# Fitting a minibinder to acyl carrier protein

The binder covers a largely helical surface of bacterial acyl carrier protein, where a hydrophobic patch lies between acidic side chains and an arginine. The binder has 70 residues in three helices, the first two of which supply most of the contacts. All structures and outcomes here are computed predictions, not measurements of binding.

Target sequence: MDNIREEIRQYILSQFLPGERSANLQDDTPLLTSGIVDSLGMLRMIGFIEQRFVIEVDAHDATVDNFERIQDIAVFIESKRATRK

Starting binder: MSEEEELRRDLELAKELLERWIRESEDGREIRLEFLKYTVKQLREFKEFDNEELRELIEEFIEMIEEALR

Modelled complex:
Amino acid sequence: MDNIREEIRQYILSQFLPGERSANLQDDTPLLTSGIVDSLGMLRMIGFIEQRFVIEVDAHDATVDNFERIQDIAVFIESKRATRK
Amino acid sequence: MSEEEELRRDLELAKELLERWIRESEDGREIRLEFLKYTVKQLREFKEFDNEELRELIEEFIEMIEEALR
Repeated sequence: MDNIREEIRQYILSQFLPGERSANLQDDTPLLTSGIVDSLGMLRMIGFIEQRFVIEVDAHDATVDNFERIQDIAVFIESKRATRK
Repeated sequence: MSEEEELRRDLELAKELLERWIRESEDGREIRLEFLKYTVKQLREFKEFDNEELRELIEEFIEMIEEALR
């Protein structure tokens, strides 16, 4: 799964930033505090992540620190996949 | 997809996640409060849609969040 960041980037572009240039969405672009992904969008994104990467996001995992940036999401996914839940 | 259809889909997914989190986290029912507070604030802005089915779904989800925070 070398494409975690790219898959997440494409998901965000298609769902939250239709028509936006991919260069304007970097791995360190704030998603939640910027308003690009609102709170309901975060829940929807979690559902996508669970299905696509076959992991389980627990209630205490659903934090701004874990989901604020594409790079944060990728690290979180890799961590969960290392435990294989 | 219209704004109402997108919100309905979002609420259905969010409801399923929250039900799972409540069921699975009985001892650790410390759901992140700041996140849920923002969700309730956002949903109250949508309660003025002229769509009774959507309004009922919004009210159900708000009640679930408020119960989880109690």

Each round makes substitutions in the parent, the best binder so far. They are carried forward only if the variant becomes the new parent.

## The hydrophobic patch and its borders

Round 1. If A14P+L43Y were made, binding would probably stay about the same. The binder's A14 rests on target L43, while proline also reaches target L40 and R44. Binder Y43 meets target L40 more fully than leucine does. Proline usually strains a helix, which may offset the added contact.

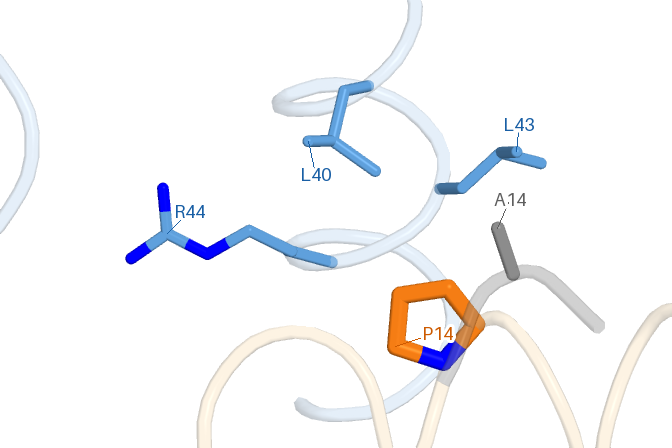
A14P beside target L40, L43 and R44, with the old side chain gray, the new one orange and target residues blue. Only one of the repeated predictions is pictured each time, with dashes for its possible hydrogen bonds; the discussion ignores those that don't recur across predictions.

Round 2. With R9Q+S25V+F61Y in place, the binder is predicted to bind worse. In the parent, R9 has no lasting contact, S25 grazes target A59, and F61 grazes target L40 and L43. The variant cannot be placed reliably, and these light contacts do not explain the loss.

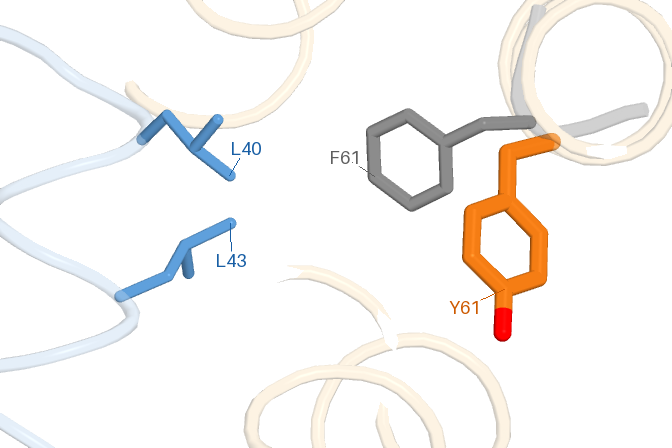
F61Y near target L40 and L43.

Round 3. The L17W+T39N variant is predicted to be a far weaker binder than the parent. Binder L17 lies against target L43 and I46, while binder T39 hydrogen-bonds to target S39 and touches target L40. Tryptophan may crowd the patch and asparagine may suit it poorly, but there is no dependable model of the complex to check.

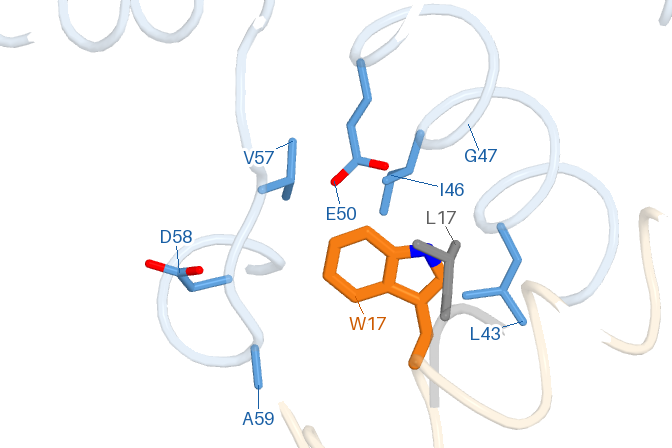
L17W among target L43, I46, E50 and V57.

Round 4. With E6K+L11H+T39N, the binder is expected to grip the target less well. The substitutions reverse the charge that pairs with target R44 and make two neighbors of target L40 more polar. Any of them could be responsible, and the variant's placement is uncertain.

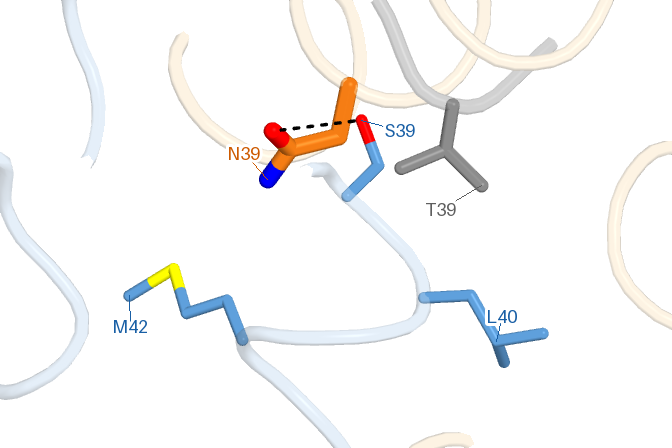
T39N beside target S39, L40 and M42.

## Around target D38, S39 and L40

Round 5. If D10S+Q42E+M64V were made, predicted binding would improve greatly, and this variant becomes the parent. Binder Q42 hydrogen-bonds to target S39, whereas E42 nestles against target D38, S39 and L40 and hydrogen-bonds to the backbone of the latter two. Backbone NH groups at the start of a helix welcome a carboxylate, which may outweigh repulsion from target D38.

Binder S10 trades a salt bridge with target R44 for a hydrogen bond, and position 64 stays clear of the target. Binder L13, A14 and L43 gain packing against target G47, R44 and L40, respectively, while binder T39 loses its hydrogen bond. No single substitution can take the credit.

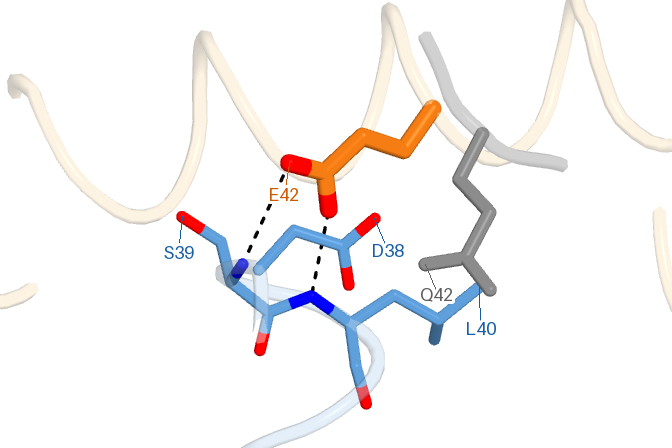
Q42E beside target D38, S39 and L40, with the old binder laid onto the new pose.

Round 6. With A14H+E42R in place, the binder is predicted to bind far worse. Histidine needs more room than alanine against target L43 and R44, and arginine's side chain cannot accept the backbone hydrogen bonds that glutamate does. Both explanations are inferences, since no reliable complex emerges.

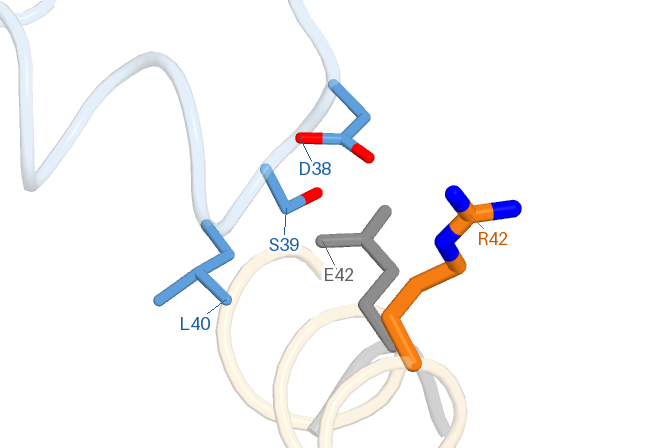
E42R near target D38, S39 and L40, with the variant laid onto the parent's pose.

Round 7. The R9L+L17F+E42M variant is computed to be much weaker than the parent. Its position on the target is unresolved. Binder R9 only brushes target Q51, so likelier causes are the bulky ring beside target L43 and I46 and the missing carboxylate beside target S39.

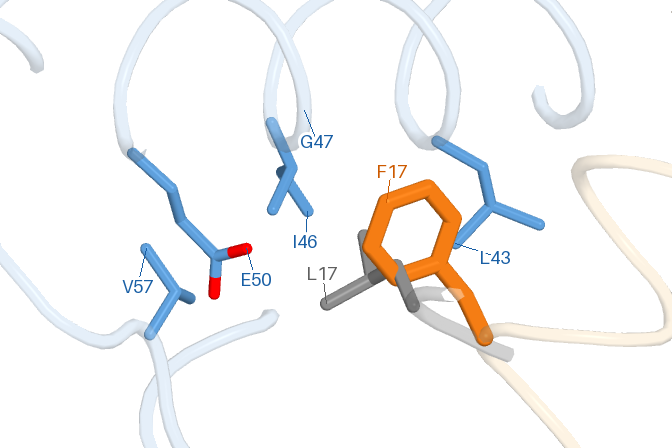
L17F among target L43, I46, G47 and E50.

Round 8. With L11E+Y38R, the modelled grip is far worse. Binder L11 covers target L40 and R44, but glutamate holds neither. Binder R38 reaches the backbone of target L32 and V37, where tyrosine only skims target S39. These new hydrogen bonds apparently cannot repay the lost packing, which includes binder T39 against target L40.

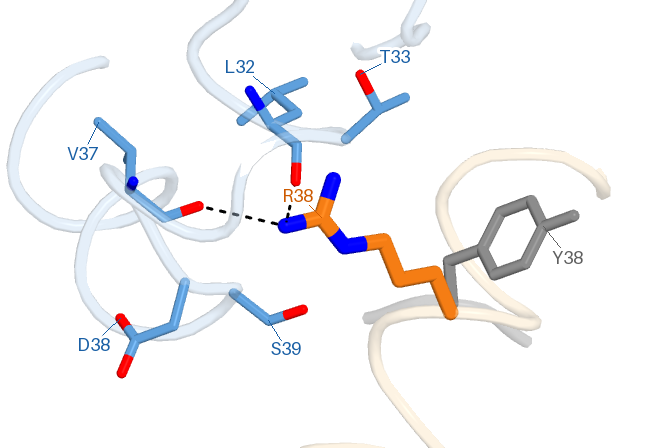
Y38R near target L32, V37 and S39, with the old binder laid onto the new pose.

Round 9. If T39D+F46I were made, predicted binding would be severely compromised. Binder T39 and F46 both lean on target L40. Aspartate instead brings a negative charge close to target D38, and isoleucine hardly reaches the leucine. Binder E42 also loses its bond to the backbone of target S39, so repulsion and looser packing may both contribute.

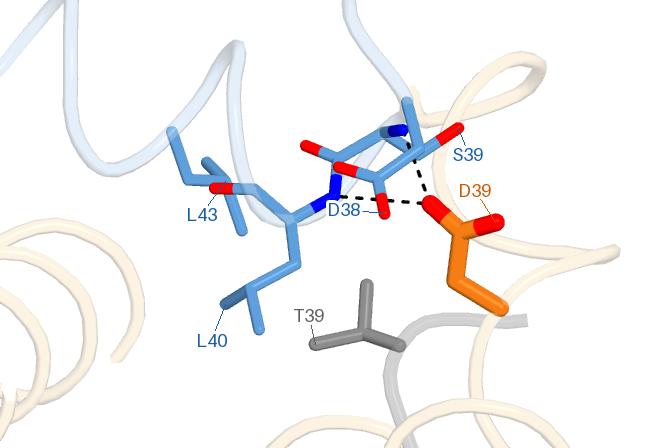
T39D beside target D38, S39 and L40.

Round 10. With L7Y+A14V+E42M in place, much poorer binding is expected. Binder Y7 gains contact with target R44, and V14 keeps alanine's partners. Binder M42, however, retains only packing against target S39, without the backbone hydrogen bonds. Binder L17 loses target L43, and binder T39 and F46 lose target L40, suggesting a wider loosening.

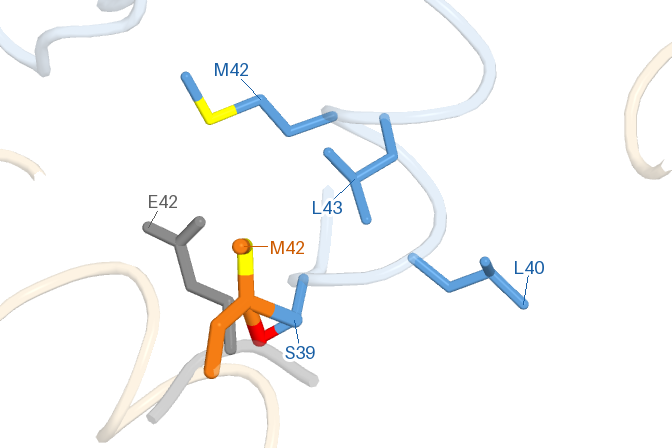
E42M near target S39, L40 and M42, with the old binder laid onto the new pose.

## Along target L43, I46 and the neighboring loop

Round 11. The L17Y+S25G+E42Q variant is predicted to bind far more weakly than the parent. It finds no convincing placement. Tyrosine may crowd target L43 and I46, and glutamine removes the charge facing the backbone of target S39 and L40. Binder S25 has no stable contact to lose.

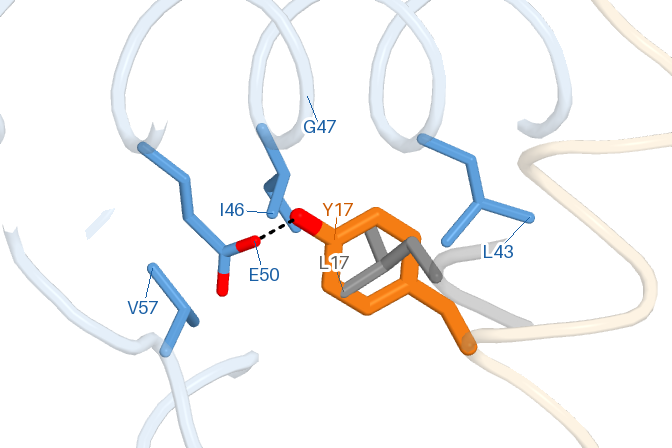
L17Y among target L43, I46, E50 and V57.

Round 12. With L17W+W21S+F61I, the predicted grip weakens. Binder W21 spreads across target L43, I46, D58, A59 and A62 and hydrogen-bonds to the backbone of target V57. Serine gives up nearly all of this, but binder W17 takes over much of it, including the hydrogen bond. A ring at 17 may therefore fit when position 21 makes room. Incomplete replacement could explain the decline, as could binder I61 losing touch with target L40.

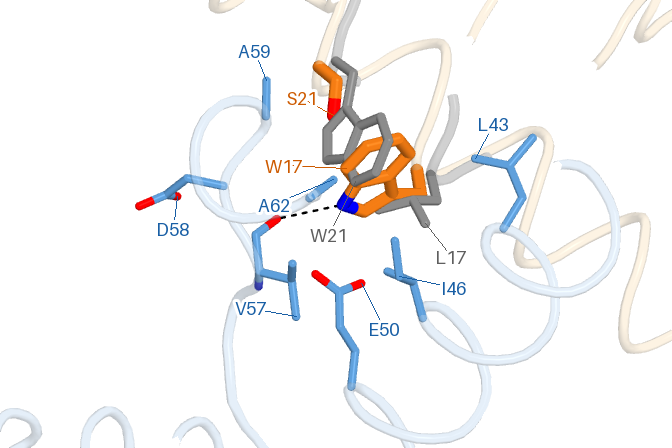
L17W+W21S beside target L43, I46, V57, A59 and A62.

Round 13. If S10E+E42A were made, predicted binding would be little changed. Binder A42 touches target L40 but gives up the backbone hydrogen bonds, along with the repulsion from target D38. Binder E10 turns serine's hydrogen bond with target R44 into a salt bridge and reaches target Y11. A gain may be balancing a loss; either way, glutamate at 42 is not indispensable.

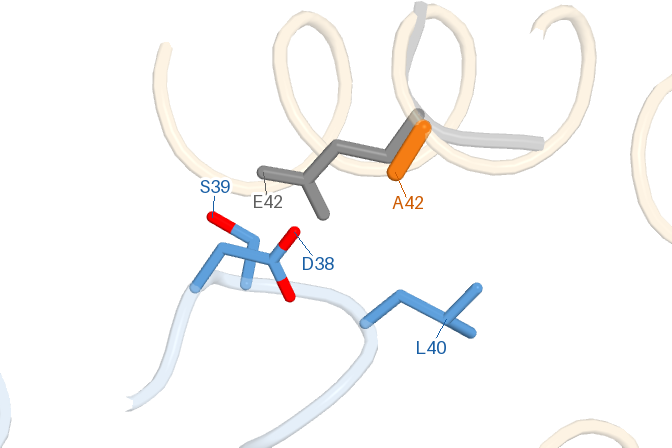
E42A beside target D38, S39 and L40.

Round 14. With L17F+L18F+D27N in place, the binder is expected to bind far worse. In the parent, L17 rests on target L43 and I46, L18 grazes target L43, and D27 has no steady partner. Two new rings near binder W21 may overfill the space, though the complex is too uncertain to tell.

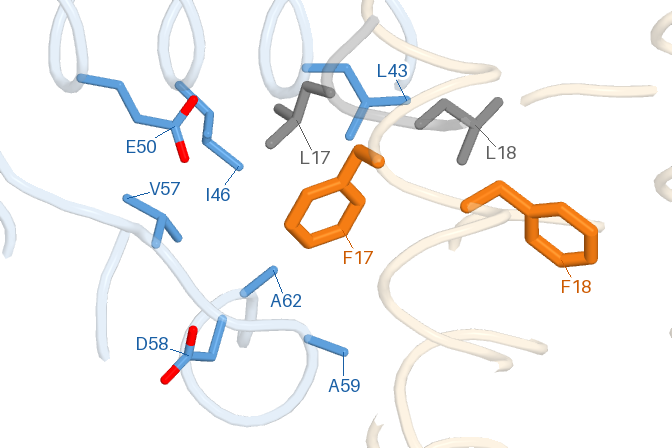
L17F+L18F near target L43, I46, V57 and A59.

Round 15. The E6Y+L11M+W21I variant is computed to be a far weaker binder. It has no trustworthy placement, but isoleucine can supply neither tryptophan's broad face nor its hydrogen bond to target V57. Changing binder L11, against target L40 and R44, may also matter, whereas binder E6 merely brushes target Q15.

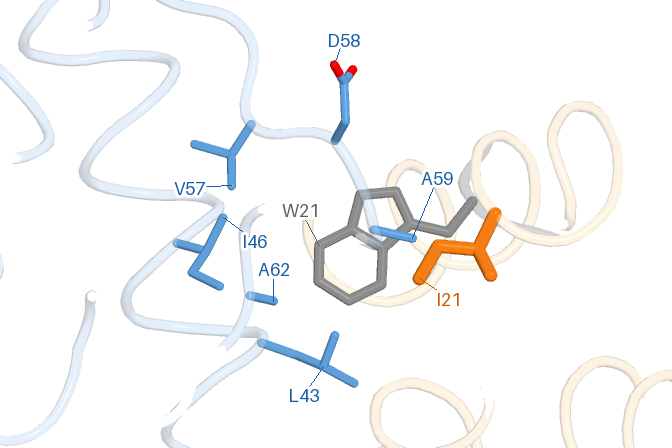
W21I near target I46, V57, A59 and A62, with the variant laid onto the parent's pose.

Round 16. With A14S+R20Y, the binder is predicted to grip far less well. Binder R20 forms salt bridges with target E50 and E56 and bonds to the backbone of target V57. Tyrosine lacks that charge, while serine adds polarity beside target L43. Either could hurt, and the bound arrangement remains unclear.

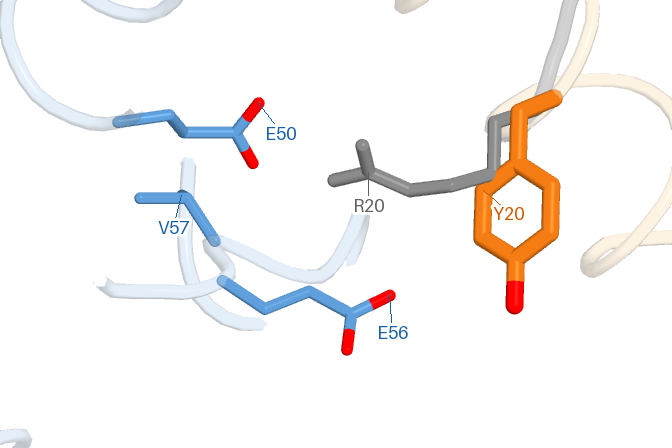
R20Y near target E50, E56 and V57, with the variant laid onto the parent's pose.

Round 17. If A14I+L18K+F61H were made, predicted binding would fall sharply. Isoleucine adds bulk against target L43 and R44, lysine brings charge near target L43, and histidine makes a partner of target L40 more polar. Without a reliable complex, crowding and polarity remain only possible causes.

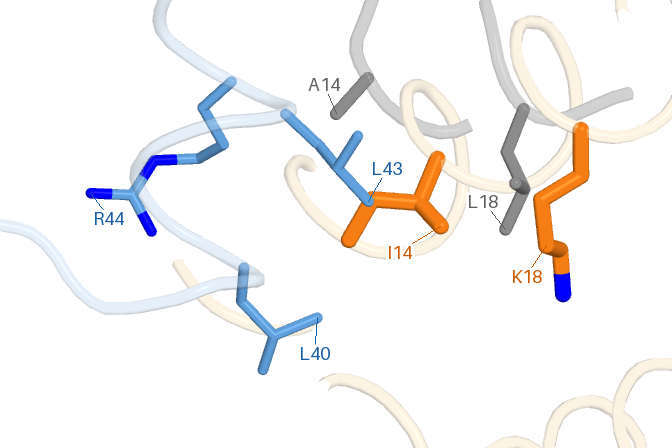
A14I+L18K beside target L40, L43 and R44.

Round 18. With M1P+L17V in place, the binder is predicted to bind better, and it becomes the parent. Binder V17 keeps leucine's partners, target L43 and I46, and position 1 has no lasting contact before or after. The smaller side chain may sit more comfortably beside binder W21, but the contacts neither explain the gain nor separate the substitutions.

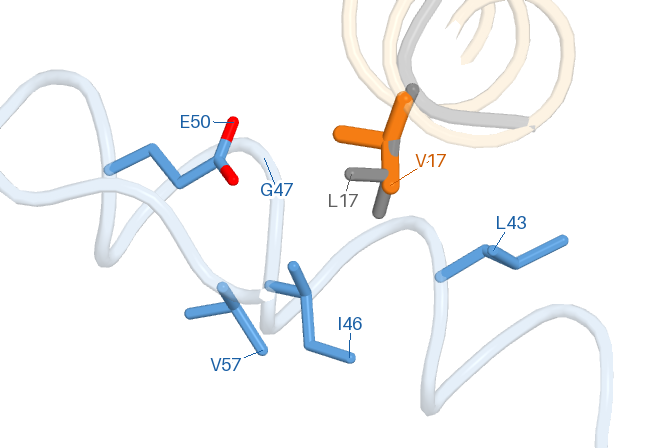
L17V among target L43, I46, G47 and E50.

## The rim near target Q15 and S39

Round 19. The E6M+Y38D variant is expected to bind about as well as the parent, which is retained. Binder M6 loses a faint contact with target Q15, and binder D38 skims target S39 much as tyrosine does. Both positions appear peripheral.

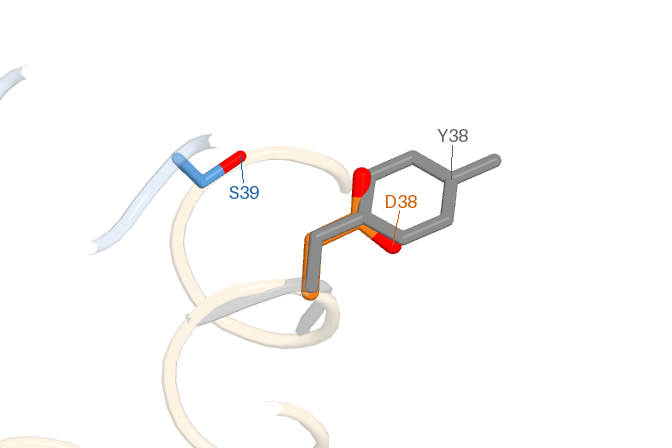
Y38D near target S39.

## The whole interface

The best design carries M1P+D10S+L17V+Q42E+M64V, from rounds 5 and 18. It is predicted to bind far better than the starting binder, and its interface is modelled with confidence.

Final binder: PSEEEELRRSLELAKEVLERWIRESEDGREIRLEFLKYTVKELREFKEFDNEELRELIEEFIEVIEEALR

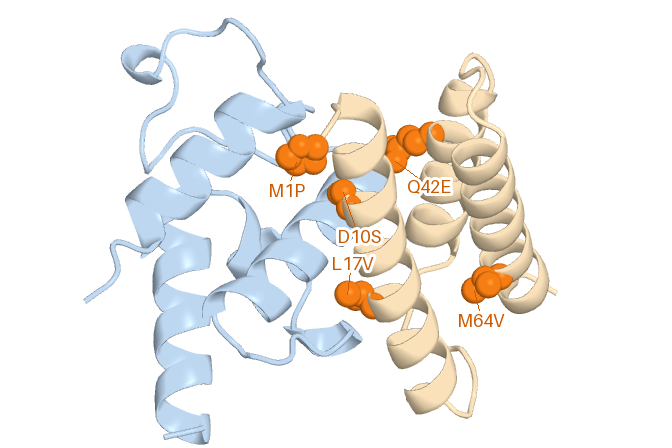
The final complex, with the target pale blue, the binder pale orange and side chains that differ from the start as orange spheres.

Because substitutions always come in groups, preferences at single positions are inferences. The predictions favor hydrophobic cover for target L40 from binder L11, L43, F46 and F61, assisted by T39. Around target L43 and I46, they favor a small nonpolar residue at binder position 14, a compact aliphatic one at 17, and tryptophan at 21, which also bonds to the target backbone.

Around this core, they favor binder R20 facing target E50 and E56, and a hydrogen-bonding or acidic residue at binder position 10 facing target R44. Binder E42 suits the backbone of target S39 and L40, although alanine serves about as well when paired with binder E10. The predictions argue against aromatic rings at binder position 17, replacing W21 or R20, putting polar side chains into the hydrophobic core, and placing an acid at binder position 39 beside target D38.